At the heart of this site is a phenylalanine, held in a loop of the target with its aromatic ring available to a partner. The target is hydroxyisourate hydrolase from Actinomycetes, an enzyme of urate breakdown, and the binder is a 66-residue miniprotein. Every structure and every outcome described here comes from computation; nothing has been measured.

Target sequence: MVLSVEVVDCSFGMAAADVGVVLTRQVGLRWRELASGRTGTDGRLAIWTEPTIDAGIYQLAVDLDGYYSILGAVPLHPRAVVEFRVADPDADLHLPLMVTSNSYLSYRGCG
Starting binder sequence: MKKEKILSNGKRLEVSAVKQSKNSHLLKIILYEKGGEILFRSPLTVKKNFDFEKAVDFFAEGYERQ

That phenylalanine is the target's Phe12. In the starting model, the binder surrounds it with Ile29, Phe40, Ser42 and Leu44 from its strands and Phe59 and Tyr63 from its helix. Ser42 and Tyr63 also hydrogen-bond through their side chains to the target backbone, at Ser11 and Phe12. Nearby, the binder's Phe58 covers the target's Met14, Tyr67, Ile70 and Leu71, while Val46 and Lys47 run along Gly72. Each design below is compared with the running best, which at the outset is this starting binder.

With Ser42Phe and Leu44Met introduced, the predicted affinity of the binder for the target falls, so the running best stands. Ser42 gives up its hydrogen bond to the Ser11 backbone; Phe42 packs against Ser11 and Phe12 instead. Met44 keeps Phe12 and Leu71 but loses Ala73. The missing hydrogen bond is a likely cost, though the two mutations are not separated.

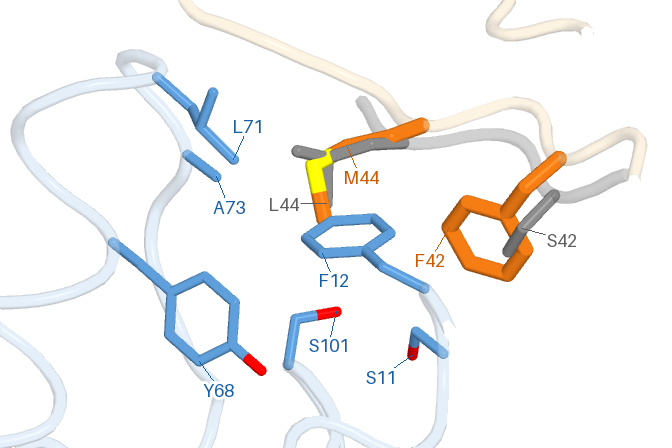
Ser42Phe and Leu44Met in close-up, with the old side chains gray, the new ones orange and target residues including Ser11, Phe12, Leu71 and Ala73 blue. The close-ups each come from a single predicted structure, whose polar contacts are dashed; the text follows the consensus of the predictions, so the two can differ.

The Leu44Trp, Arg65Leu variant is a drop; it is predicted to bind the target far worse, and it is set aside. Leu44 normally sits against Phe12, Leu71 and Ala73, and helix residue Arg65 lies along Thr41. With both replaced, the model finds no reliable placement for the binder. Tryptophan's bulk may be too much for the space leucine fills, but the loss of Arg65 could also contribute.

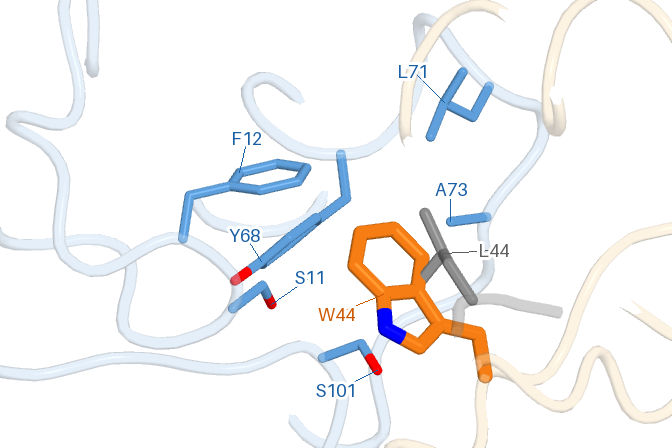
Leu44Trp beside the target's Phe12, Leu71 and Ala73.

Phe40Trp and Phe58Ile are evaluated together for their effect on binding to the target, and the computed call is unfavorable. The running best is unchanged. Trp40 keeps Phe40's packing on Ser11, Phe12 and Gly13 and adds a hydrogen bond to the Ser11 backbone. Ile58, on the helix, holds Ile70 and Leu71 but no longer reaches Met14 or Tyr67. That lost coverage probably matters, since isoleucine is smaller than phenylalanine and has no ring.

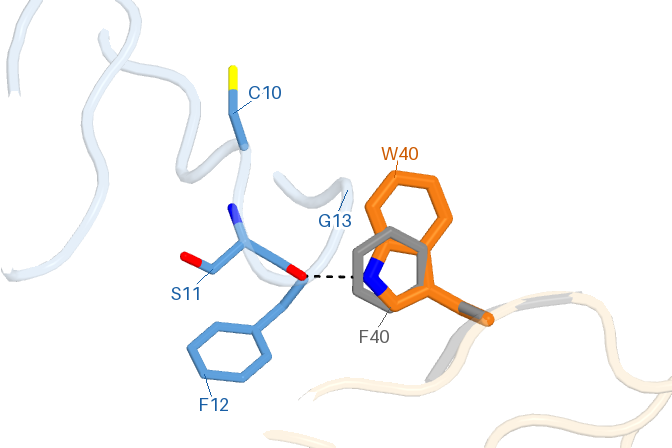
Phe40Trp near the target's Ser11, Phe12 and Gly13.

With Phe59Ile and Tyr63Ile introduced, the predicted affinity of the binder for the target falls, and neither mutation is kept. Both positions are on the helix. Ile59 retains Phe12 and Leu71 but loses Met14. Ile63 loses the hydrogen bond to the Phe12 backbone along with the packing on Phe12, and has only a marginal touch on Met14. Swapping two aromatic side chains for smaller aliphatic ones likely leaves the loop less well covered.

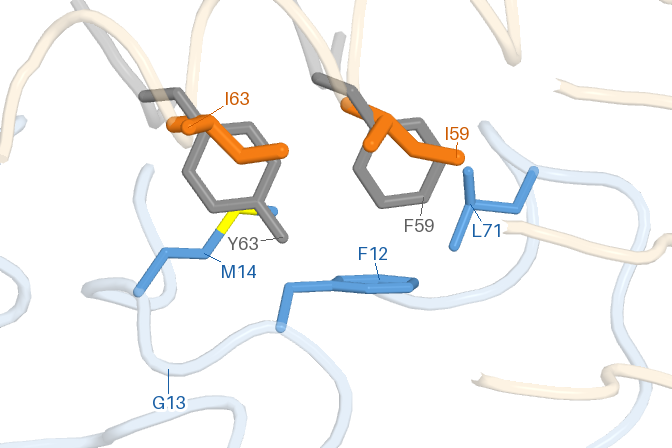
Phe59Ile and Tyr63Ile around the target's Phe12, Met14 and Leu71.

The Tyr32Phe, Thr45Glu, Ala55Asn variant is neither a gain nor a loss; its predicted binding is about the same, and the running best stays. Residue 32 has no steady contact before or after, and Glu45 only grazes Gly72 and Ala73. Helix residue Asn55 does more, hydrogen-bonding to the Leu71 backbone where Ala55 hardly made contact. The added bond may be offset by the cost of stripping water from a polar side chain.

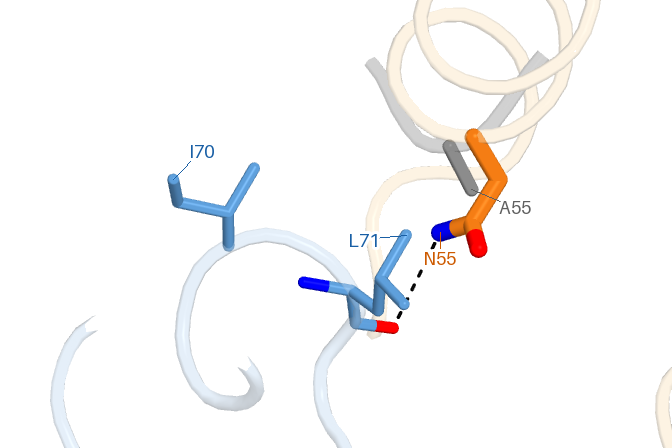
Ala55Asn close to the target's Ile70 and Leu71.

Leu44Phe and Val46Ile are evaluated for their effect on binding to the target, and the predicted call is strongly unfavorable. The running best remains. Both new side chains keep their predecessors' contacts: Phe44 with Phe12, Leu71 and Ala73, and Ile46 with Gly72. The losses are at neighboring positions, where Phe40 leaves Ser11 and Gly13, and Ser42 no longer packs on Phe12. Two larger side chains on one strand may push their neighbors out of place.

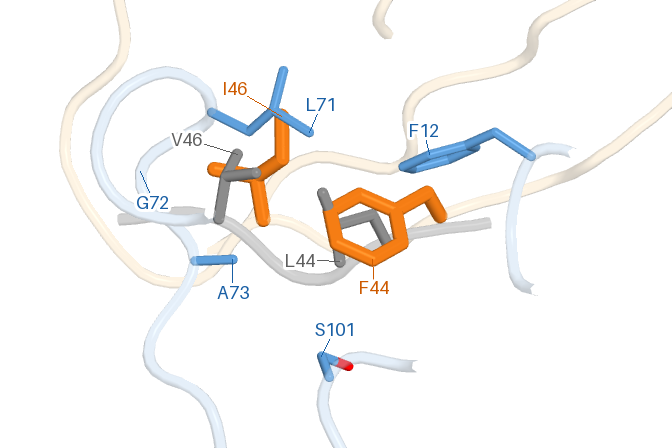
Leu44Phe and Val46Ile facing the target's Phe12, Leu71, Gly72 and Ala73.

With Ala55Asn and Phe59Tyr introduced, the predicted affinity of the binder for the target falls sharply, and the design is not carried forward. On paper little is lost: Asn55 gains its hydrogen bond to the Leu71 backbone, and Tyr59 still packs on Phe12, Met14 and Leu71. The contacts therefore don't explain the result. One possibility is that tyrosine's added hydroxyl is poorly accommodated among these largely nonpolar neighbors.

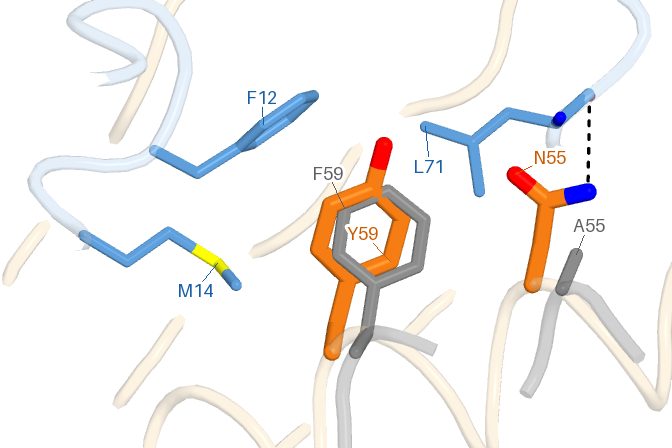
Phe59Tyr and Ala55Asn against the target's Phe12, Met14 and Leu71.

The Phe50Leu, Tyr63Asn variant is a drop; it is predicted to bind the target far worse, leaving the running best in place. Phe50 is a loop residue that only brushes Leu71 and Gly72. Tyr63 does much more, combining a hydrogen bond to the Phe12 backbone with packing on Phe12 and Met14. The model no longer places the binder with confidence. Asparagine is polar but short and has no ring, so it probably cannot replace what tyrosine provides.

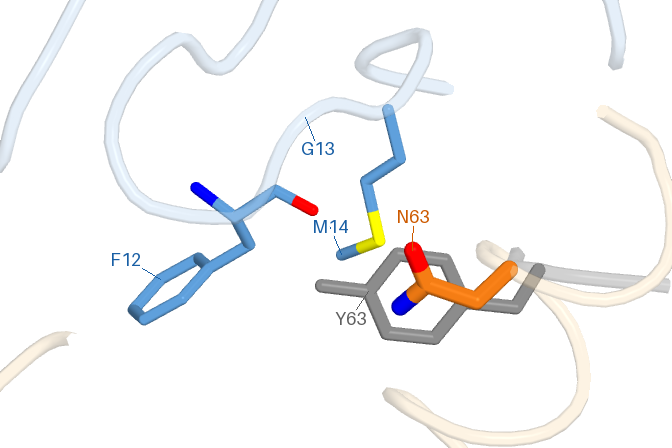
Tyr63Asn near the target's Phe12, Gly13 and Met14.

Val46Arg and Phe58Leu are evaluated for their effect on binding to the target, and the computed call is strongly unfavorable. Neither is adopted. Val46 packs on Gly72, and Phe58 spans Met14, Tyr67, Ile70 and Leu71; with both altered, no dependable pose remains. A charged side chain in place of valine and a smaller one in place of phenylalanine could each be to blame, and this design cannot say which.

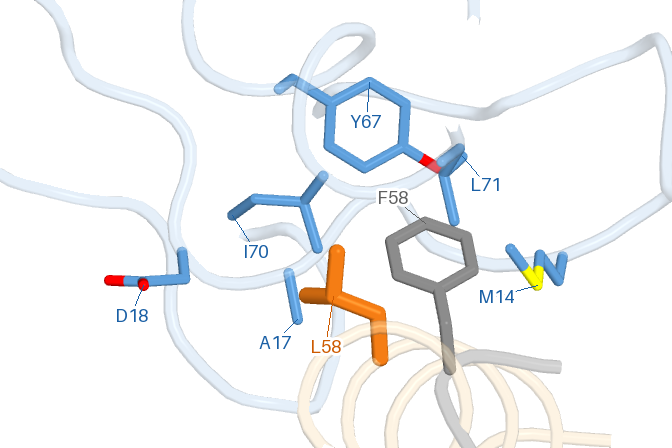
Phe58Leu by the target's Met14, Tyr67, Ile70 and Leu71.

With Ile29Phe and Lys47Glu introduced, the predicted affinity of the binder for the target falls, and the running best holds. Phe29 still packs on Phe12, and residue 47 keeps its backbone-to-backbone hydrogen bond with Gly72, which does not depend on the side chain. Ser42, however, loses both its hydrogen bond to Ser11 and its packing on Phe12. That loss is the likeliest cost visible in the model, whichever mutation causes it.

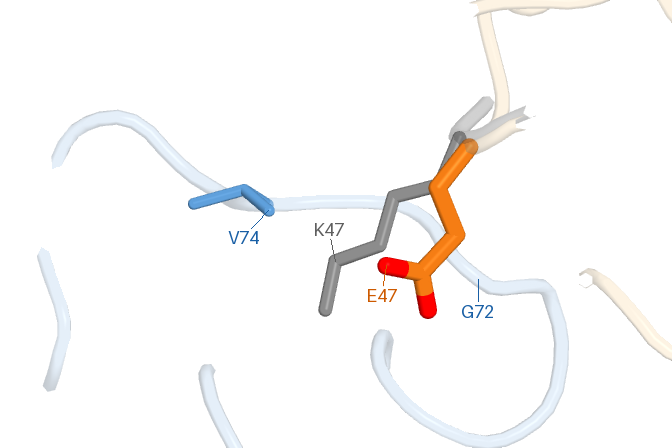
Lys47Glu alongside the target's Gly72 and Val74.

The Val46Gln, Gln66Leu variant is a drop; it is predicted to bind the target far worse, so it goes no further. Val46 sits on Gly72, while Gln66, just past the helix, hydrogen-bonds to the Gly13 backbone and packs on Met14. The pair reverses the chemistry at both places, polar for nonpolar and nonpolar for polar, and the model loses its confident placement. Leucine cannot make glutamine's side-chain hydrogen bond, which is one plausible reason.

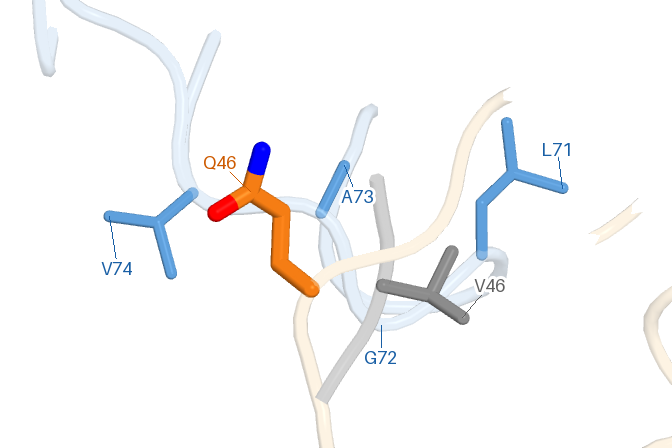
Val46Gln beside the target's Leu71, Gly72 and Ala73.

Lys19Pro, Lys54Arg and Ala55Asn are evaluated for their effect on binding to the target, and the predicted call is neutral. The running best is retained. Residue 19 lies away from the target. Arg54 packs on Ile70 just as Lys54 does, probably because the two share a charge and a long chain. Asn55 again hydrogen-bonds to the Leu71 backbone, again without a predicted benefit.

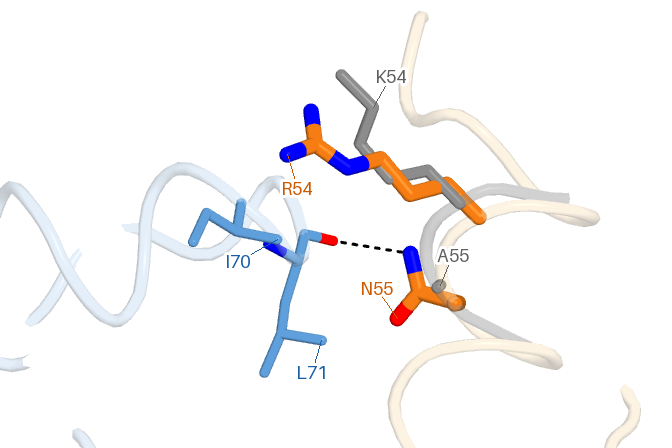
Lys54Arg and Ala55Asn at the target's Ile70 and Leu71.

With Ser21Thr and Phe40Arg introduced, the predicted affinity of the binder for the target rises, and both mutations enter the running best. Residue 21 has no steady contact with the target. Arg40 gives up Ser11 but still packs on Phe12 and Gly13, and its side chain now hydrogen-bonds to the Phe12 backbone. Lys47 also packs on Gly72, while Ile29 and Lys54 lose contacts. Arginine's flexible, charged chain plausibly suits this stretch of exposed backbone better than an aromatic ring.

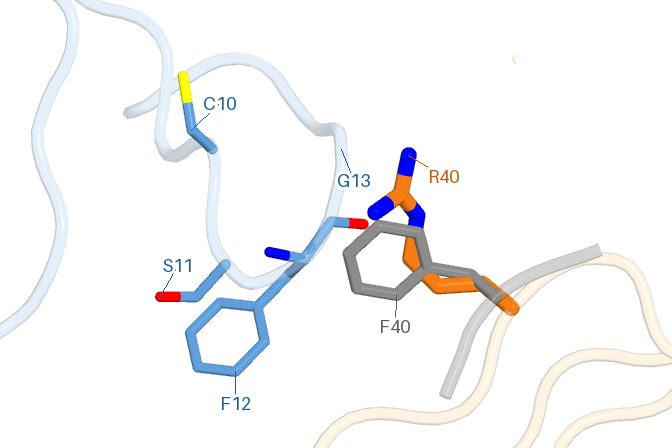
Phe40Arg next to the target's Ser11, Phe12 and Gly13.

The Lys5Arg, Lys54Arg, Ala55Asn variant is a drop; it is predicted to bind the target far worse than the new running best, which stays. Lys5 is remote from the target, Lys54 now only grazes Ile70, and Ala55 scarcely meets Leu71. None of these contacts accounts for so large a fall, and the model offers no trustworthy pose to inspect. The cause remains open.

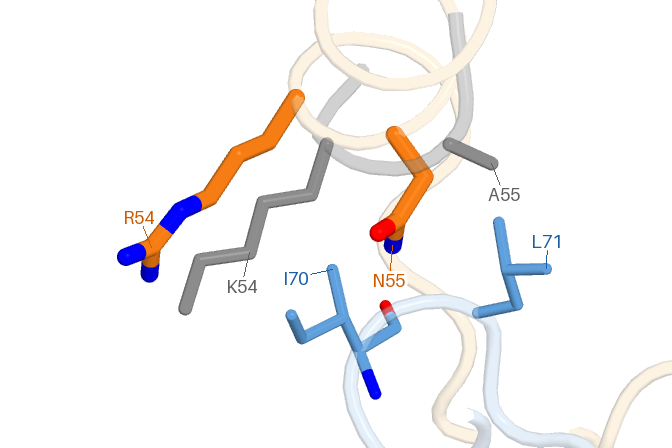
Lys54Arg and Ala55Asn laid onto the earlier design's pose, near the target's Ile70 and Leu71.

Lys11Arg, Lys28His and Ile38Val are evaluated for their effect on binding to the target, and the computed call is favorable. All three join the running best. None of these positions has a steady target contact before or after, and the one recorded change is a small loss, Arg40's packing on Gly13. The contacts do not explain the gain; an indirect effect on the binder's own fold is possible.

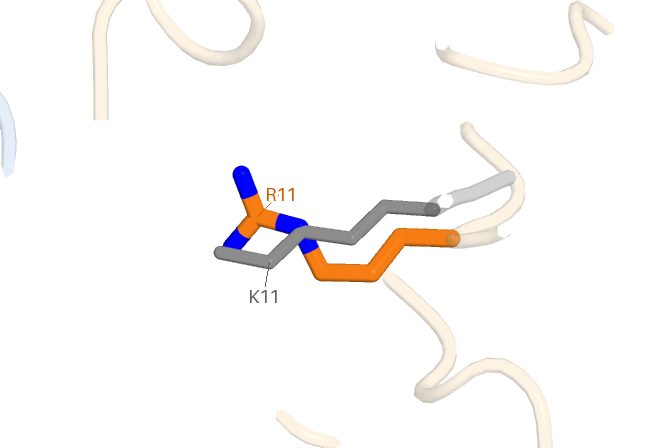
Lys11Arg on the binder, with no target residue close enough to be drawn.

With Glu33Ser and Ala55Asn introduced, the predicted affinity of the binder for the target falls sharply, and the running best is kept. Glu33 is a loop residue without a steady target contact, and Ala55 barely meets Leu71. The binder loses its confident placement, so the hydrogen bond seen for Asn55 in other designs cannot be counted on here. The old contacts give no clear reason for the size of the fall.

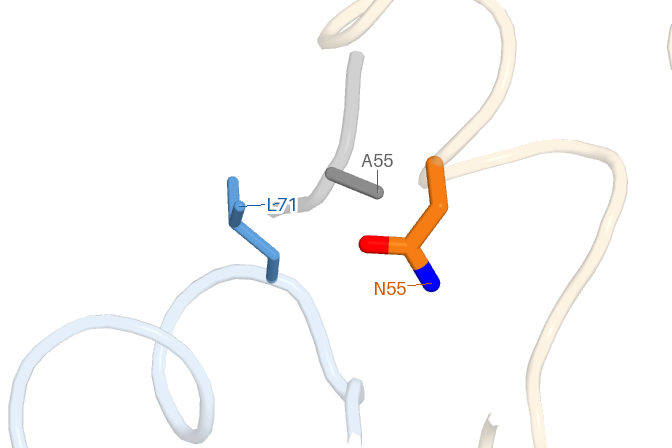
Ala55Asn and the target's Leu71.

The Val46Glu, Tyr63Arg variant is a drop; it is predicted to bind the target far worse and is discarded. In the running best, Val46 packs on Gly72 and Ala73, and Tyr63 holds Phe12 by packing and by a hydrogen bond to its backbone. With both changed, the pose is no longer reliable. Placing charges where a nonpolar and an aromatic side chain had packed is a likely cause, though the two effects stay entangled.

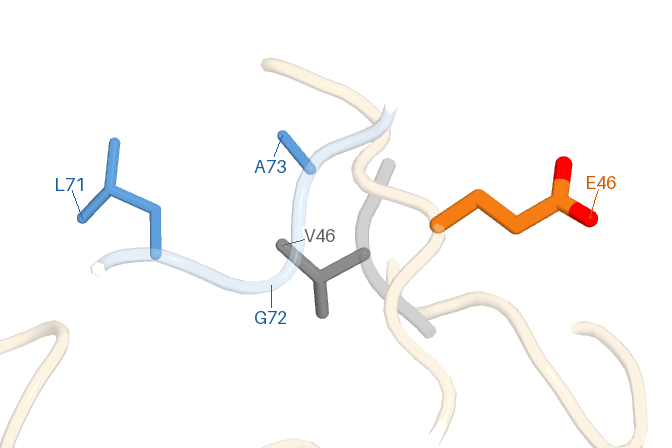
Val46Glu laid onto the earlier design's pose, near the target's Leu71, Gly72 and Ala73.

Leu44Phe and Arg65Trp are evaluated for their effect on binding to the target, and the predicted call is strongly unfavorable. The running best is unchanged. Phe44 actually gains contacts, adding Tyr68 and Ser101 to Phe12, Leu71 and Ala73. Meanwhile Val46 shifts from Gly72 to Leu71, and Trp65 merely skims Thr41, where Arg65 packs. More contact is evidently not enough; the larger ring may disturb the strand around it.

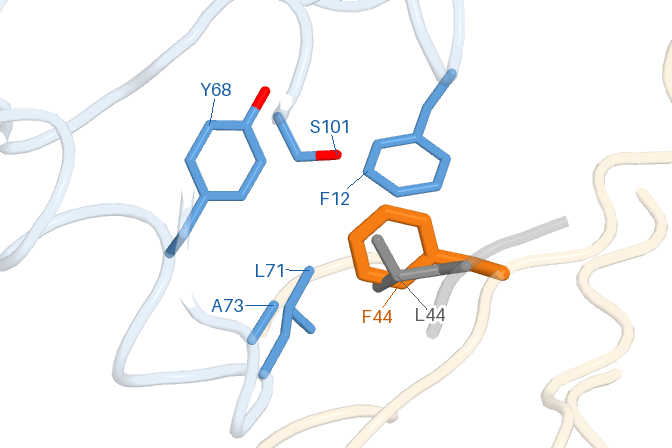
Leu44Phe among the target's Phe12, Tyr68, Leu71, Ala73 and Ser101.

The overall best is therefore the starting binder with Lys11Arg, Ser21Thr, Lys28His, Ile38Val and Phe40Arg, and its predicted binding is far better than the start's.

Final binder sequence: MKKEKILSNGRRLEVSAVKQTKNSHLLHIILYEKGGEVLRRSPLTVKKNFDFEKAVDFFAEGYERQ

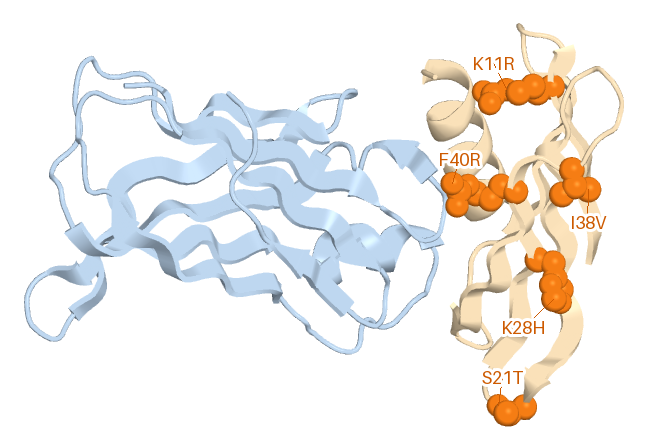
The whole final complex, target pale blue and binder pale orange, with the side chains that differ from the start as orange spheres.

What this target wants, as far as the predictions go, is a binder that closes around Phe12 with nonpolar packing and also satisfies the loop's backbone. Tyr63 does both, and isoleucine, asparagine and arginine all accompany losses there. Ser42 offers a small side chain that hydrogen-bonds to Ser11. At position 40 the predictions favor arginine over phenylalanine, although Ser21Thr arrives with it.

Around Leu71, the predictions favor keeping Leu44, Phe58 and Phe59. Methionine, tryptophan and phenylalanine at 44, isoleucine and leucine at 58, and isoleucine and tyrosine at 59 all appear in weaker designs. Val46 is best left as a modest nonpolar residue by Gly72, since polar, charged and larger replacements all coincide with large losses. Arg65 and Gln66 also look worth keeping, though they change only alongside 44 or 46. Nearly every one of these mutations has company, so these are preferences, not isolated effects.

The predictions also caution against chasing contacts. Asn55 can gain a hydrogen bond and Phe44 extra packing without any predicted improvement, while changes far from the target can accompany a gain that the interface does not explain.